# Lab notebook: nanobody mutants against a Lactobacillales universal stress protein

Target, a universal stress protein from Lactobacillales (possibly one domain of it): MQHYQKILIAVDGSDQAEKAFKKAANVALRNKATLYIAHIIDMRAFQSVTSFDDEMADRATAVAKNTLTDYENYAKKLGVEDIQTVIEYGAPKTLIAKQLPTQYGIDLVMMGATGLNAVERLLIGSVSEYVIRHAPCDVLVVRTDLDNTTPSA

Starting binder, a nanobody (VHH) of 122 residues: QVQLVESGGGLVQAGGSLRLSCAASGLKISNYAVGWFRQAPGKEREFVAAILISDSTNYADSVKGRFTISRDNSKNTQYLQMNSLKPEDTAVYYCAAGRRVGGNIGENYDYWGQGTQVTVSS

Backbone model:
Amino acid sequence: MQHYQKILIAVDGSDQAEKAFKKAANVALRNKATLYIAHIIDMRAFQSVTSFDDEMADRATAVAKNTLTDYENYAKKLGVEDIQTVIEYGAPKTLIAKQLPTQYGIDLVMMGATGLNAVERLLIGSVSEYVIRHAPCDVLVVRTDLDNTTPSA
Amino acid sequence: QVQLVESGGGLVQAGGSLRLSCAASGLKISNYAVGWFRQAPGKEREFVAAILISDSTNYADSVKGRFTISRDNSKNTQYLQMNSLKPEDTAVYYCAAGRRVGGNIGENYDYWGQGTQVTVSS
Repeated sequence: MQHYQKILIAVDGSDQAEKAFKKAANVALRNKATLYIAHIIDMRAFQSVTSFDDEMADRATAVAKNTLTDYENYAKKLGVEDIQTVIEYGAPKTLIAKQLPTQYGIDLVMMGATGLNAVERLLIGSVSEYVIRHAPCDVLVVRTDLDNTTPSA
Repeated sequence: QVQLVESGGGLVQAGGSLRLSCAASGLKISNYAVGWFRQAPGKEREFVAAILISDSTNYADSVKGRFTISRDNSKNTQYLQMNSLKPEDTAVYYCAAGRRVGGNIGENYDYWGQGTQVTVSS
């Protein structure tokens, strides 16, 4: 029987990540699991190697904190009792697949099938593929092209 | 220009307590992951505790329940409260700060202190 205790969901503020996150929050609620909500700041996106970019890094950190606050508040309202937010600088593939699962003892990694709207099939082939191949735990890929949250009553 | 300065080390009996401090200058610790590491003679440096940028805390299994990491952003200082000390806790303790501290807790800290000795006698 599969009961997950520690679930990791990585978020980037996109609409697709938000859809995947909402499913992850419901899975955490049903399993009474700890939900780890991670935002990864990829310093390669700044294309700088100088440490004097501390102001840019400070701004990126502030944005990450604001993004995670919204997700955390949603999960709290849904009734998830144990929520951990994580902000890390580094390479998303290795952090999501290896470092964070090992560090926190993650037994389920959840991620969306599509990321940002511009590269829907490439995202299923890049970060998701790496995570599926290398994660030390179960991986659940959320189909964000399906939306059955339409009110049925 | 960045400096991390540890204080509060010393000699203590087993079962006792110490509180280590790490004062930072040249950076705002609220925007960094901050942590403590230790190195006993003849051993590799090992992770003890960290506060991640998100304010989540992590502890090595060997210190869970006995050590507490905290920080005071207004004083730009992090702390390690060490309770129920054991002789195997004897080591030089280093504070560290970094932005690229991921799931691999023992790597990629950018700044390190010089260390403070903690000796636990039986």

Residues in both chains are numbered sequentially along the sequences shown, not by an antibody scheme. The effects described here were read from computer-predicted structures judged at the binding interface; none was measured.

The target site combined helix, strand and loop. Its helices contributed M43, D54, A57, D58, T61, A62, K65, Q99, Q103 and Y104; its strands contributed Q84, T85, V86, I87, E88 and Y89; G90 lay in a loop. This surface offered nonpolar and aromatic patches alongside acids (D54, D58, E88) and one lysine, K65.

The starting binder was the first template. Its predicted placement on the target was not reliable, so its contacts could not be read. Each mutant was compared with the template of the moment, which was replaced only when a mutant ranked better.

## 1. Mutant I105F

The substitution I105F, in CDR3 of the binder, ranked worse than the template. It exchanged a branched aliphatic side chain for a larger aromatic one. Neither version had a dependable placement, so no contact could be said to have been lost. The added bulk may have been hard to accommodate, but that is only an inference. I105 was kept.

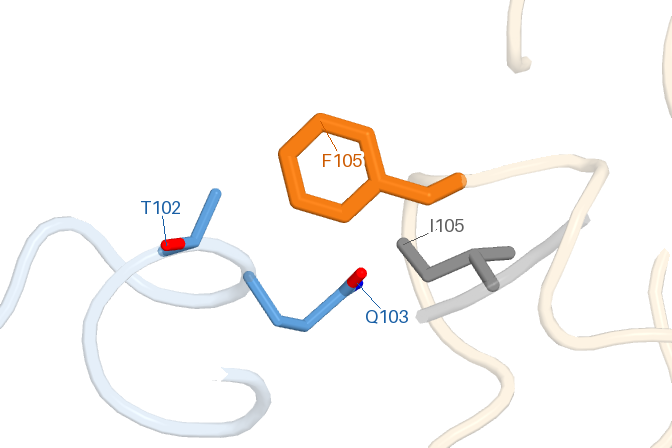
Close-up of I105F, with the old side chain in gray, the new one in orange and target residues T102 and Q103 in blue. These views use one predicted model apiece and draw its polar contacts as dashes; the text goes by what most predictions agree on, which may be fewer bonds.

## 2. Mutant L52F

L52F, in CDR2, was predicted to destabilize the complex relative to the template. Leucine and phenylalanine are both nonpolar, so the change was mainly one of size and aromaticity. The larger ring may have fitted less well, although the uncertain placement gave no contacts to support this. The template kept L52.

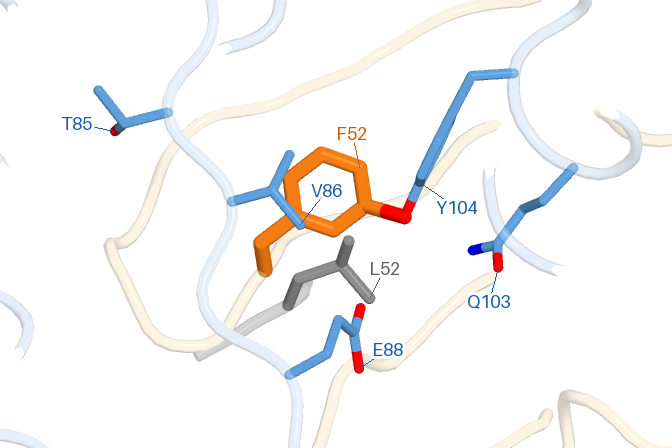
Close-up of L52F with target residues T85, V86, E88, Q103 and Y104.

## 3. Mutant S30Y/L52W

S30Y in CDR1 and L52W in CDR2 were made together, and the pair scored below the template. Both substitutions put a large aromatic side chain where a smaller one had been. Excess bulk is a possible reason, but the two effects could not be separated, and neither residue had a trustworthy set of contacts before or after. S30 and L52 both stayed.

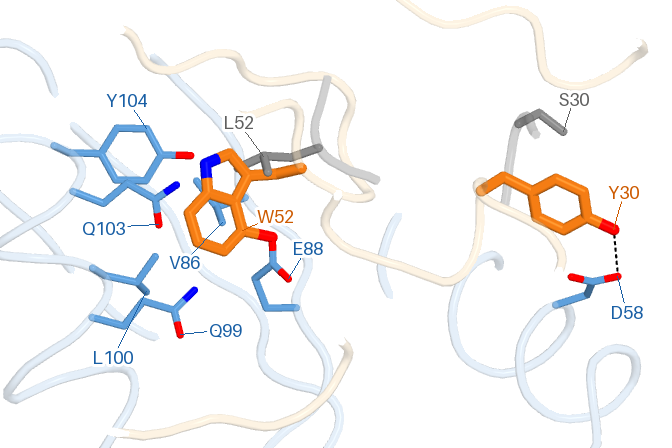
Close-up of S30Y/L52W with target residues D58, V86, E88, Q99, L100, Q103 and Y104.

## 4. Mutant R99L

With R99L, in CDR3, the ranking was worse than the template's. Leucine removed a positive charge and left a shorter, nonpolar side chain. Because the target site carries several acids, the missing charge may have mattered; the model was too uncertain to show whether R99 had met any of them. R99 was retained.

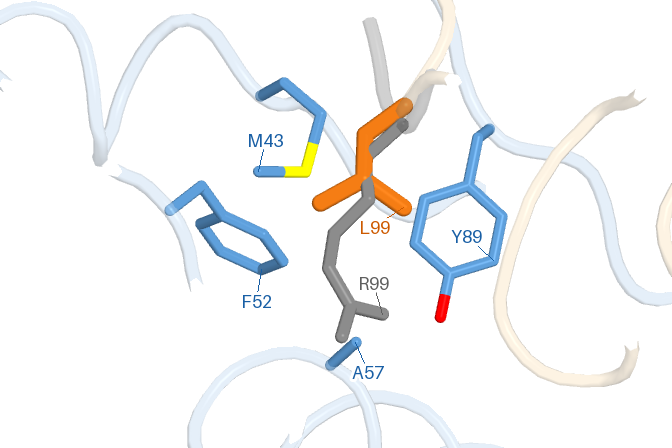
Close-up of R99L, the old binder laid onto the new pose, with target residues M43, F52, A57 and Y89.

## 5. Mutant G103N

G103N, also in CDR3, ranked about the same as the template. It gave a position with no side chain a small polar one. No dependable contact was available for either residue, so there was nothing to show why the change was close to neutral. Without a gain, it was not carried forward, and G103 remained.

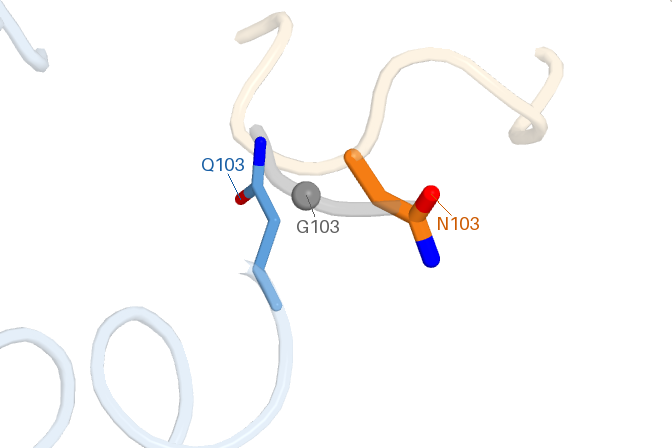
Close-up of G103N, the old binder laid onto the new pose, with target residue Q103.

## 6. Mutant R99K

The substitution R99K returned to the CDR3 arginine, this time keeping its positive charge, and it too was predicted to destabilize the complex. Charge alone therefore did not make up for the loss of arginine. Lysine carries its charge on a single amine rather than on arginine's broader group, which may be the relevant difference. The contacts remained unresolved, and the template still had R99.

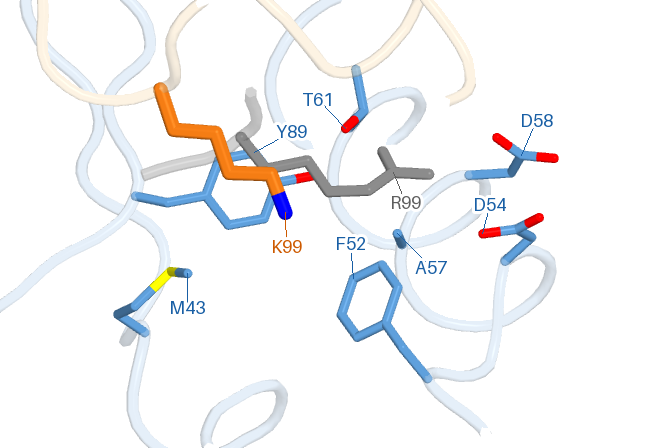
Close-up of R99K with target residues M43, F52, D54, A57, D58, T61 and Y89.

## 7. Mutant R100L

R100L, at the neighbouring CDR3 position, scored below the template. As with R99L, a charged side chain gave way to a nonpolar one. Losing a positive charge near an acid-bearing surface could explain the decline, but no specific partner for R100 could be identified at this stage. The arginine was kept.

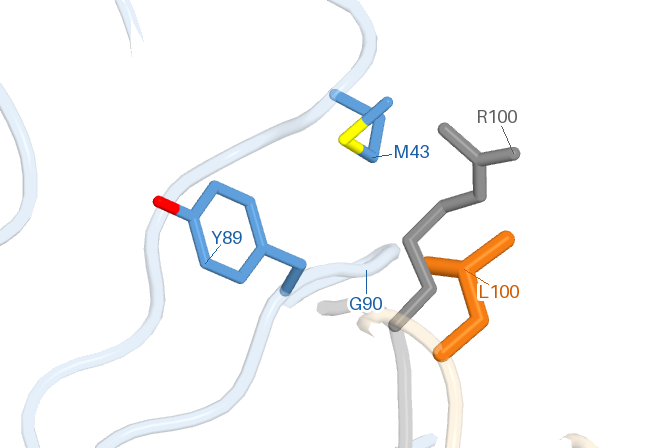
Close-up of R100L with target residues M43, Y89 and G90.

## 8. Mutant I53Q/G103E

I53Q in CDR2 and G103E in CDR3 were tested as a pair, which ranked worse than the template. The first replaced a nonpolar side chain with a polar one; the second introduced a negative charge where there had been no side chain. Either could have been unfavorable, and the pair did not show which. No reliable contacts helped to decide, so I53 and G103 were both retained.

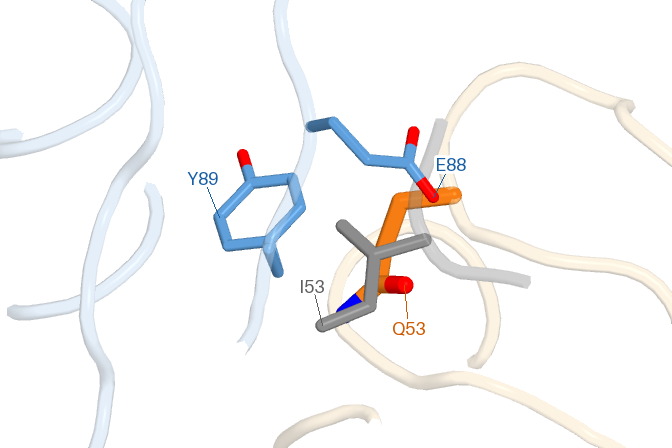
Close-up of I53Q from the mutant I53Q/G103E, the old binder laid onto the new pose, with target residues E88 and Y89.

## 9. Mutant R99H

R99H was a third substitution at this CDR3 position, and the complex was again predicted to be less stable than the template's. Histidine is smaller than arginine and usually much less positively charged near neutral pH. Like leucine and lysine, it did not reproduce arginine's combination of size and charge, a plausible but unproven reason. With no readable interface on either side of the change, R99 stayed.

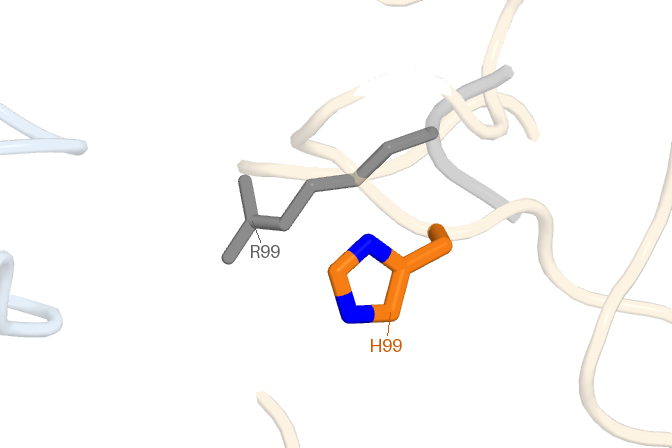
Close-up of R99H, the old binder laid onto the new pose, with no target residue close enough to be drawn.

## 10. Mutant N58Y

N58Y, near the end of CDR2, ranked worse than the template. A compact polar amide became a large aromatic side chain that still carried a hydroxyl. The placement remained unresolved, and the contacts offered no explanation. N58 was left in the template.

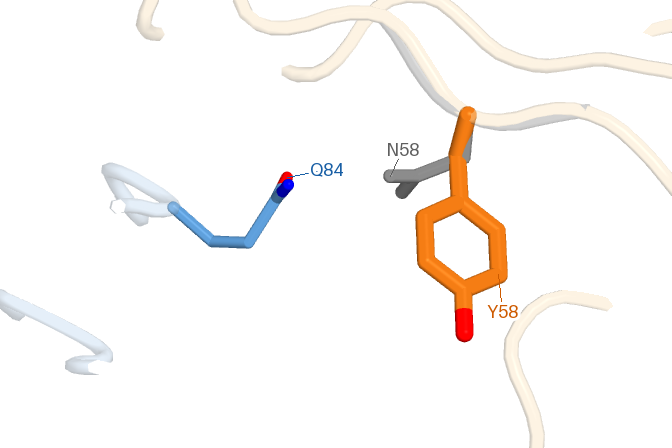
Close-up of N58Y, the old binder laid onto the new pose, with target residue Q84.

## 11. Mutant N31F/N58F

N31F in CDR1 and N58F in CDR2 were introduced together, and the double mutant ranked far better than the template. The asparagines had no dependable contacts. In the new model, F31 lay against target residues D58, T61 and K65, while F58 rested on Q103 and Y104. Two large nonpolar rings may have provided contact area that the asparagines lacked. The pair was not split, so neither substitution can claim the gain by itself. Both were carried forward in the new template.

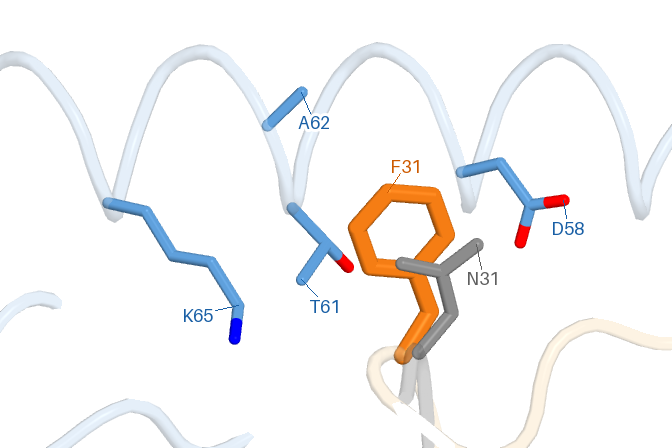
Close-up of N31F from the mutant N31F/N58F, with target residues D58, T61, A62 and K65.

## 12. Mutant I53Q

I53Q, now made alone in the new template, ranked far worse. In the template, the CDR2 isoleucine had nestled against target residues I87 and Y89; with glutamine, the confident placement disappeared. A polar side chain is probably a poor replacement for a nonpolar one beside isoleucine and tyrosine. I53 was kept.

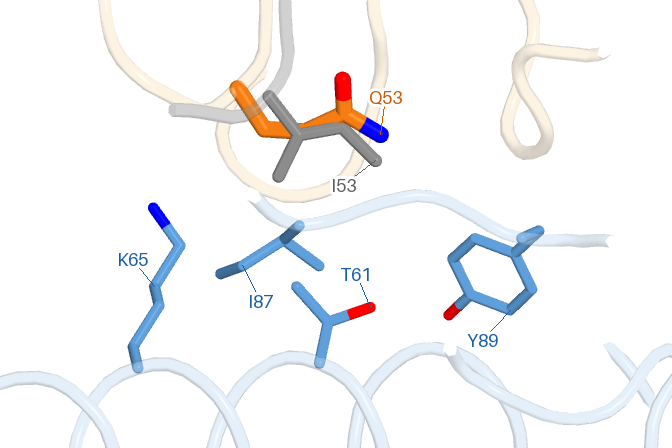
Close-up of I53Q, the variant laid onto the earlier design's pose, with target residues T61, K65, I87 and Y89.

## 13. Mutant S54A

S54A, next along CDR2, was predicted to stabilize the complex relative to the template. The serine side chain had hydrogen-bonded to the backbone of target residue T85 and contacted V86. Alanine gave up that hydrogen bond but sat closely against T85, V86 and I87. A small nonpolar side chain may simply suit this largely nonpolar patch better. A54 joined F31 and F58 in the template.

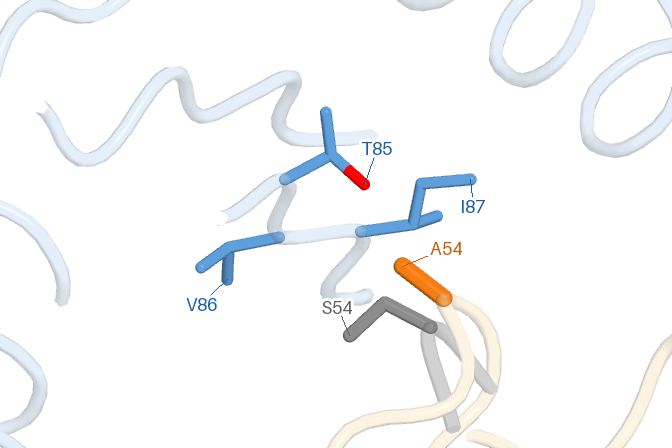
Close-up of S54A with target residues T85, V86 and I87.

## 14. Mutant F31H

F31H changed the CDR1 phenylalanine to histidine and scored far below the template. F31 had been in close contact with target residues D58, T61, A62 and K65, whereas the histidine version had no reliable placement. Histidine is also aromatic, so a ring alone was evidently not sufficient; its smaller size and greater polarity may explain the loss. F31 stayed.

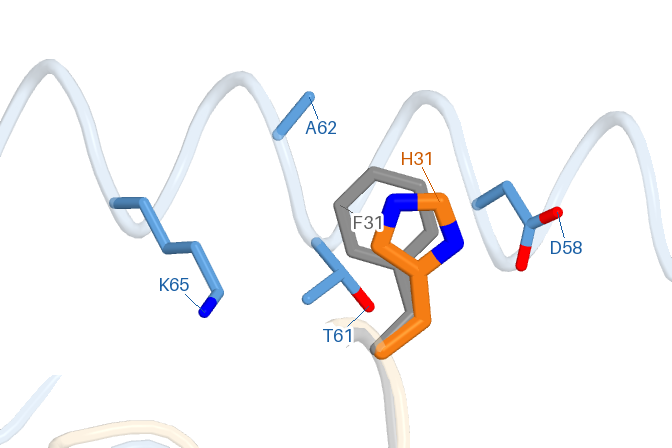
Close-up of F31H, the variant laid onto the earlier design's pose, with target residues D58, T61, A62 and K65.

## 15. Mutant S56N

S56N, in CDR2, ranked better than the template. Serine had made only slight contact with target residues Q84, T85 and Y104. The asparagine side chain hydrogen-bonded to the backbone of T85 and to Y104, and it also lay against Y104. Its longer, polar amide probably reached partners that serine did not. N56 was added to the template.

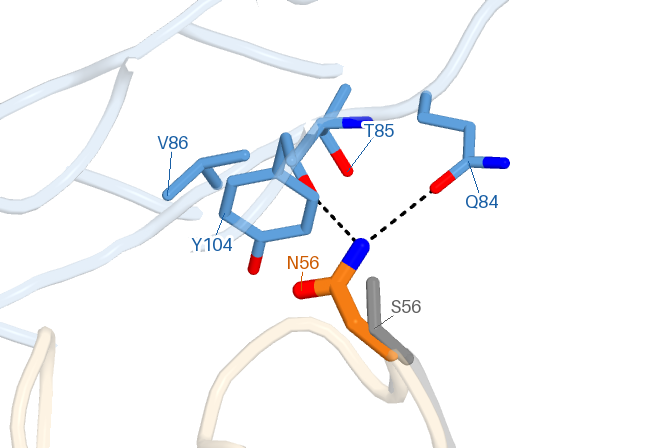
Close-up of S56N with target residues Q84, T85, V86 and Y104.

## 16. Mutant V101P

V101P, in CDR3, scored above the template. V101 had merely grazed target residue E88, while P101 settled against Y89. Neighbouring contacts changed as well: R100 gained a salt bridge with E88, and G103 gained a hydrogen bond from its backbone to Q99. G102 exchanged a backbone hydrogen bond to E88 for one between its backbone and that of Y89. Proline's nonpolar ring may suit the tyrosine, but the improvement could equally reflect the surrounding changes. P101 entered the template.

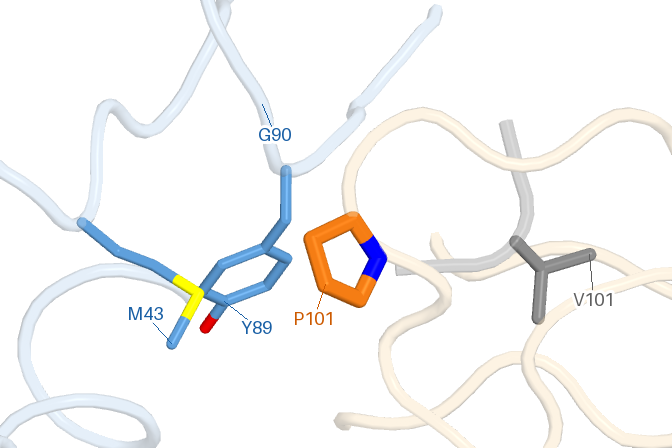
Close-up of V101P, the old binder laid onto the new pose, with target residues M43, Y89 and G90.

## 17. Mutant L52N

L52N, in CDR2, ranked far worse than the template. The leucine had touched target residues E88, Q103 and Y104 only lightly, and the asparagine version lost its dependable placement. Replacing a nonpolar side chain with a polar one may have been unfavorable, but such slight contacts do not explain so large a drop. L52 was kept.

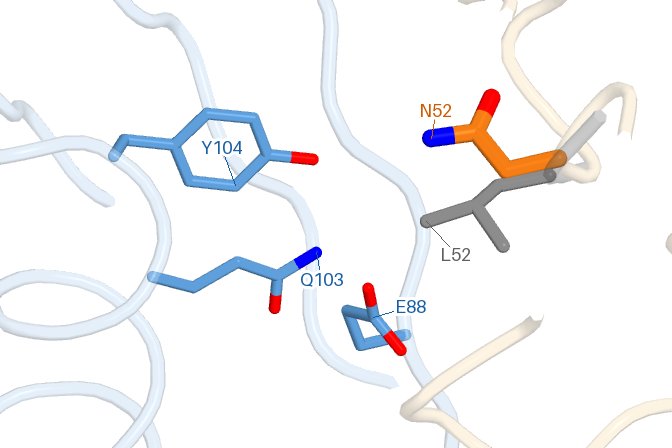
Close-up of L52N with target residues E88, Q103 and Y104.

## The final template

The best design overall was the template that emerged from V101P. It carried N31F, S54A, S56N, N58F and V101P, and ranked far better than the starting binder, with a confidently predicted interface.

Final binder: QVQLVESGGGLVQAGGSLRLSCAASGLKISFYAVGWFRQAPGKEREFVAAILIADNTFYADSVKGRFTISRDNSKNTQYLQMNSLKPEDTAVYYCAAGRRPGGNIGENYDYWGQGTQVTVSS

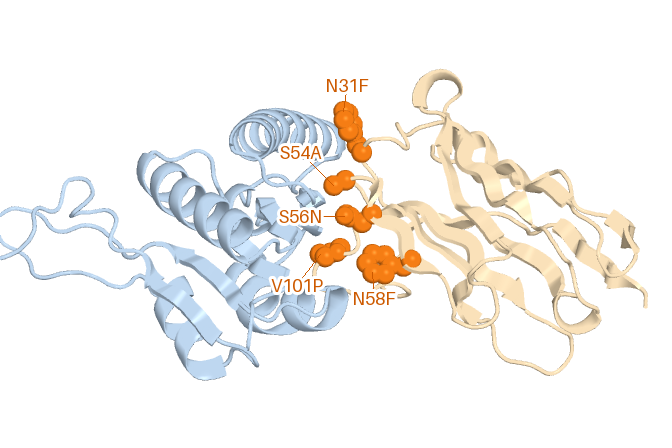
The whole final complex, with the target in pale blue, the binder in pale orange and the side chains that differ from the start as orange spheres.

## What this target wants from a binder

The predictions favor a nonpolar core from CDR1 and CDR2, flanked by positive charge from CDR3. At position 31, a large nonpolar ring was preferred: F31 covered target residues D58, T61, A62 and K65, and histidine was a poor substitute. F58 rested on Q103 and Y104, but its own contribution is unknown because it arrived with F31. Tyrosine at 58 ranked worse only in the starting template, so it remains untested beside F31.

Position 53 favored a nonpolar side chain against I87 and Y89, and glutamine there is best avoided. Position 54 favored small, nonpolar alanine over serine, even at the cost of a hydrogen bond. Position 56 favored asparagine, which could bond with T85 and Y104. Leucine remained the best choice tried at 52: phenylalanine and asparagine ranked worse alone, as did tryptophan when paired with S30Y.

In CDR3, arginine was preferred at 99 over leucine, lysine and histidine. In the final model, R99 formed salt bridges with D54 and D58 and lay against A57 and Y89, consistent with a need for both charge and reach. R100 paired with E88, and leucine in its place ranked worse. Proline was favored over valine at 101, beside Y89. G103 used its backbone to bond with Q99; asparagine there made little difference, while glutamate was tried only alongside I53Q and cannot be judged alone. I105 lay against Q103, and phenylalanine was not an improvement.

Several of these comparisons, including every one at 99, 100, 103 and 105, were made before a confident placement existed, so they are weaker guides to the final interface. One untested concern is the binder's framework residue R71, which sat near K65 of the target with the same charge. Overall, the predictions favor keeping the nonpolar contacts at 31 and 53 and the arginines facing the acids, and avoiding polar replacements at 52 and 53.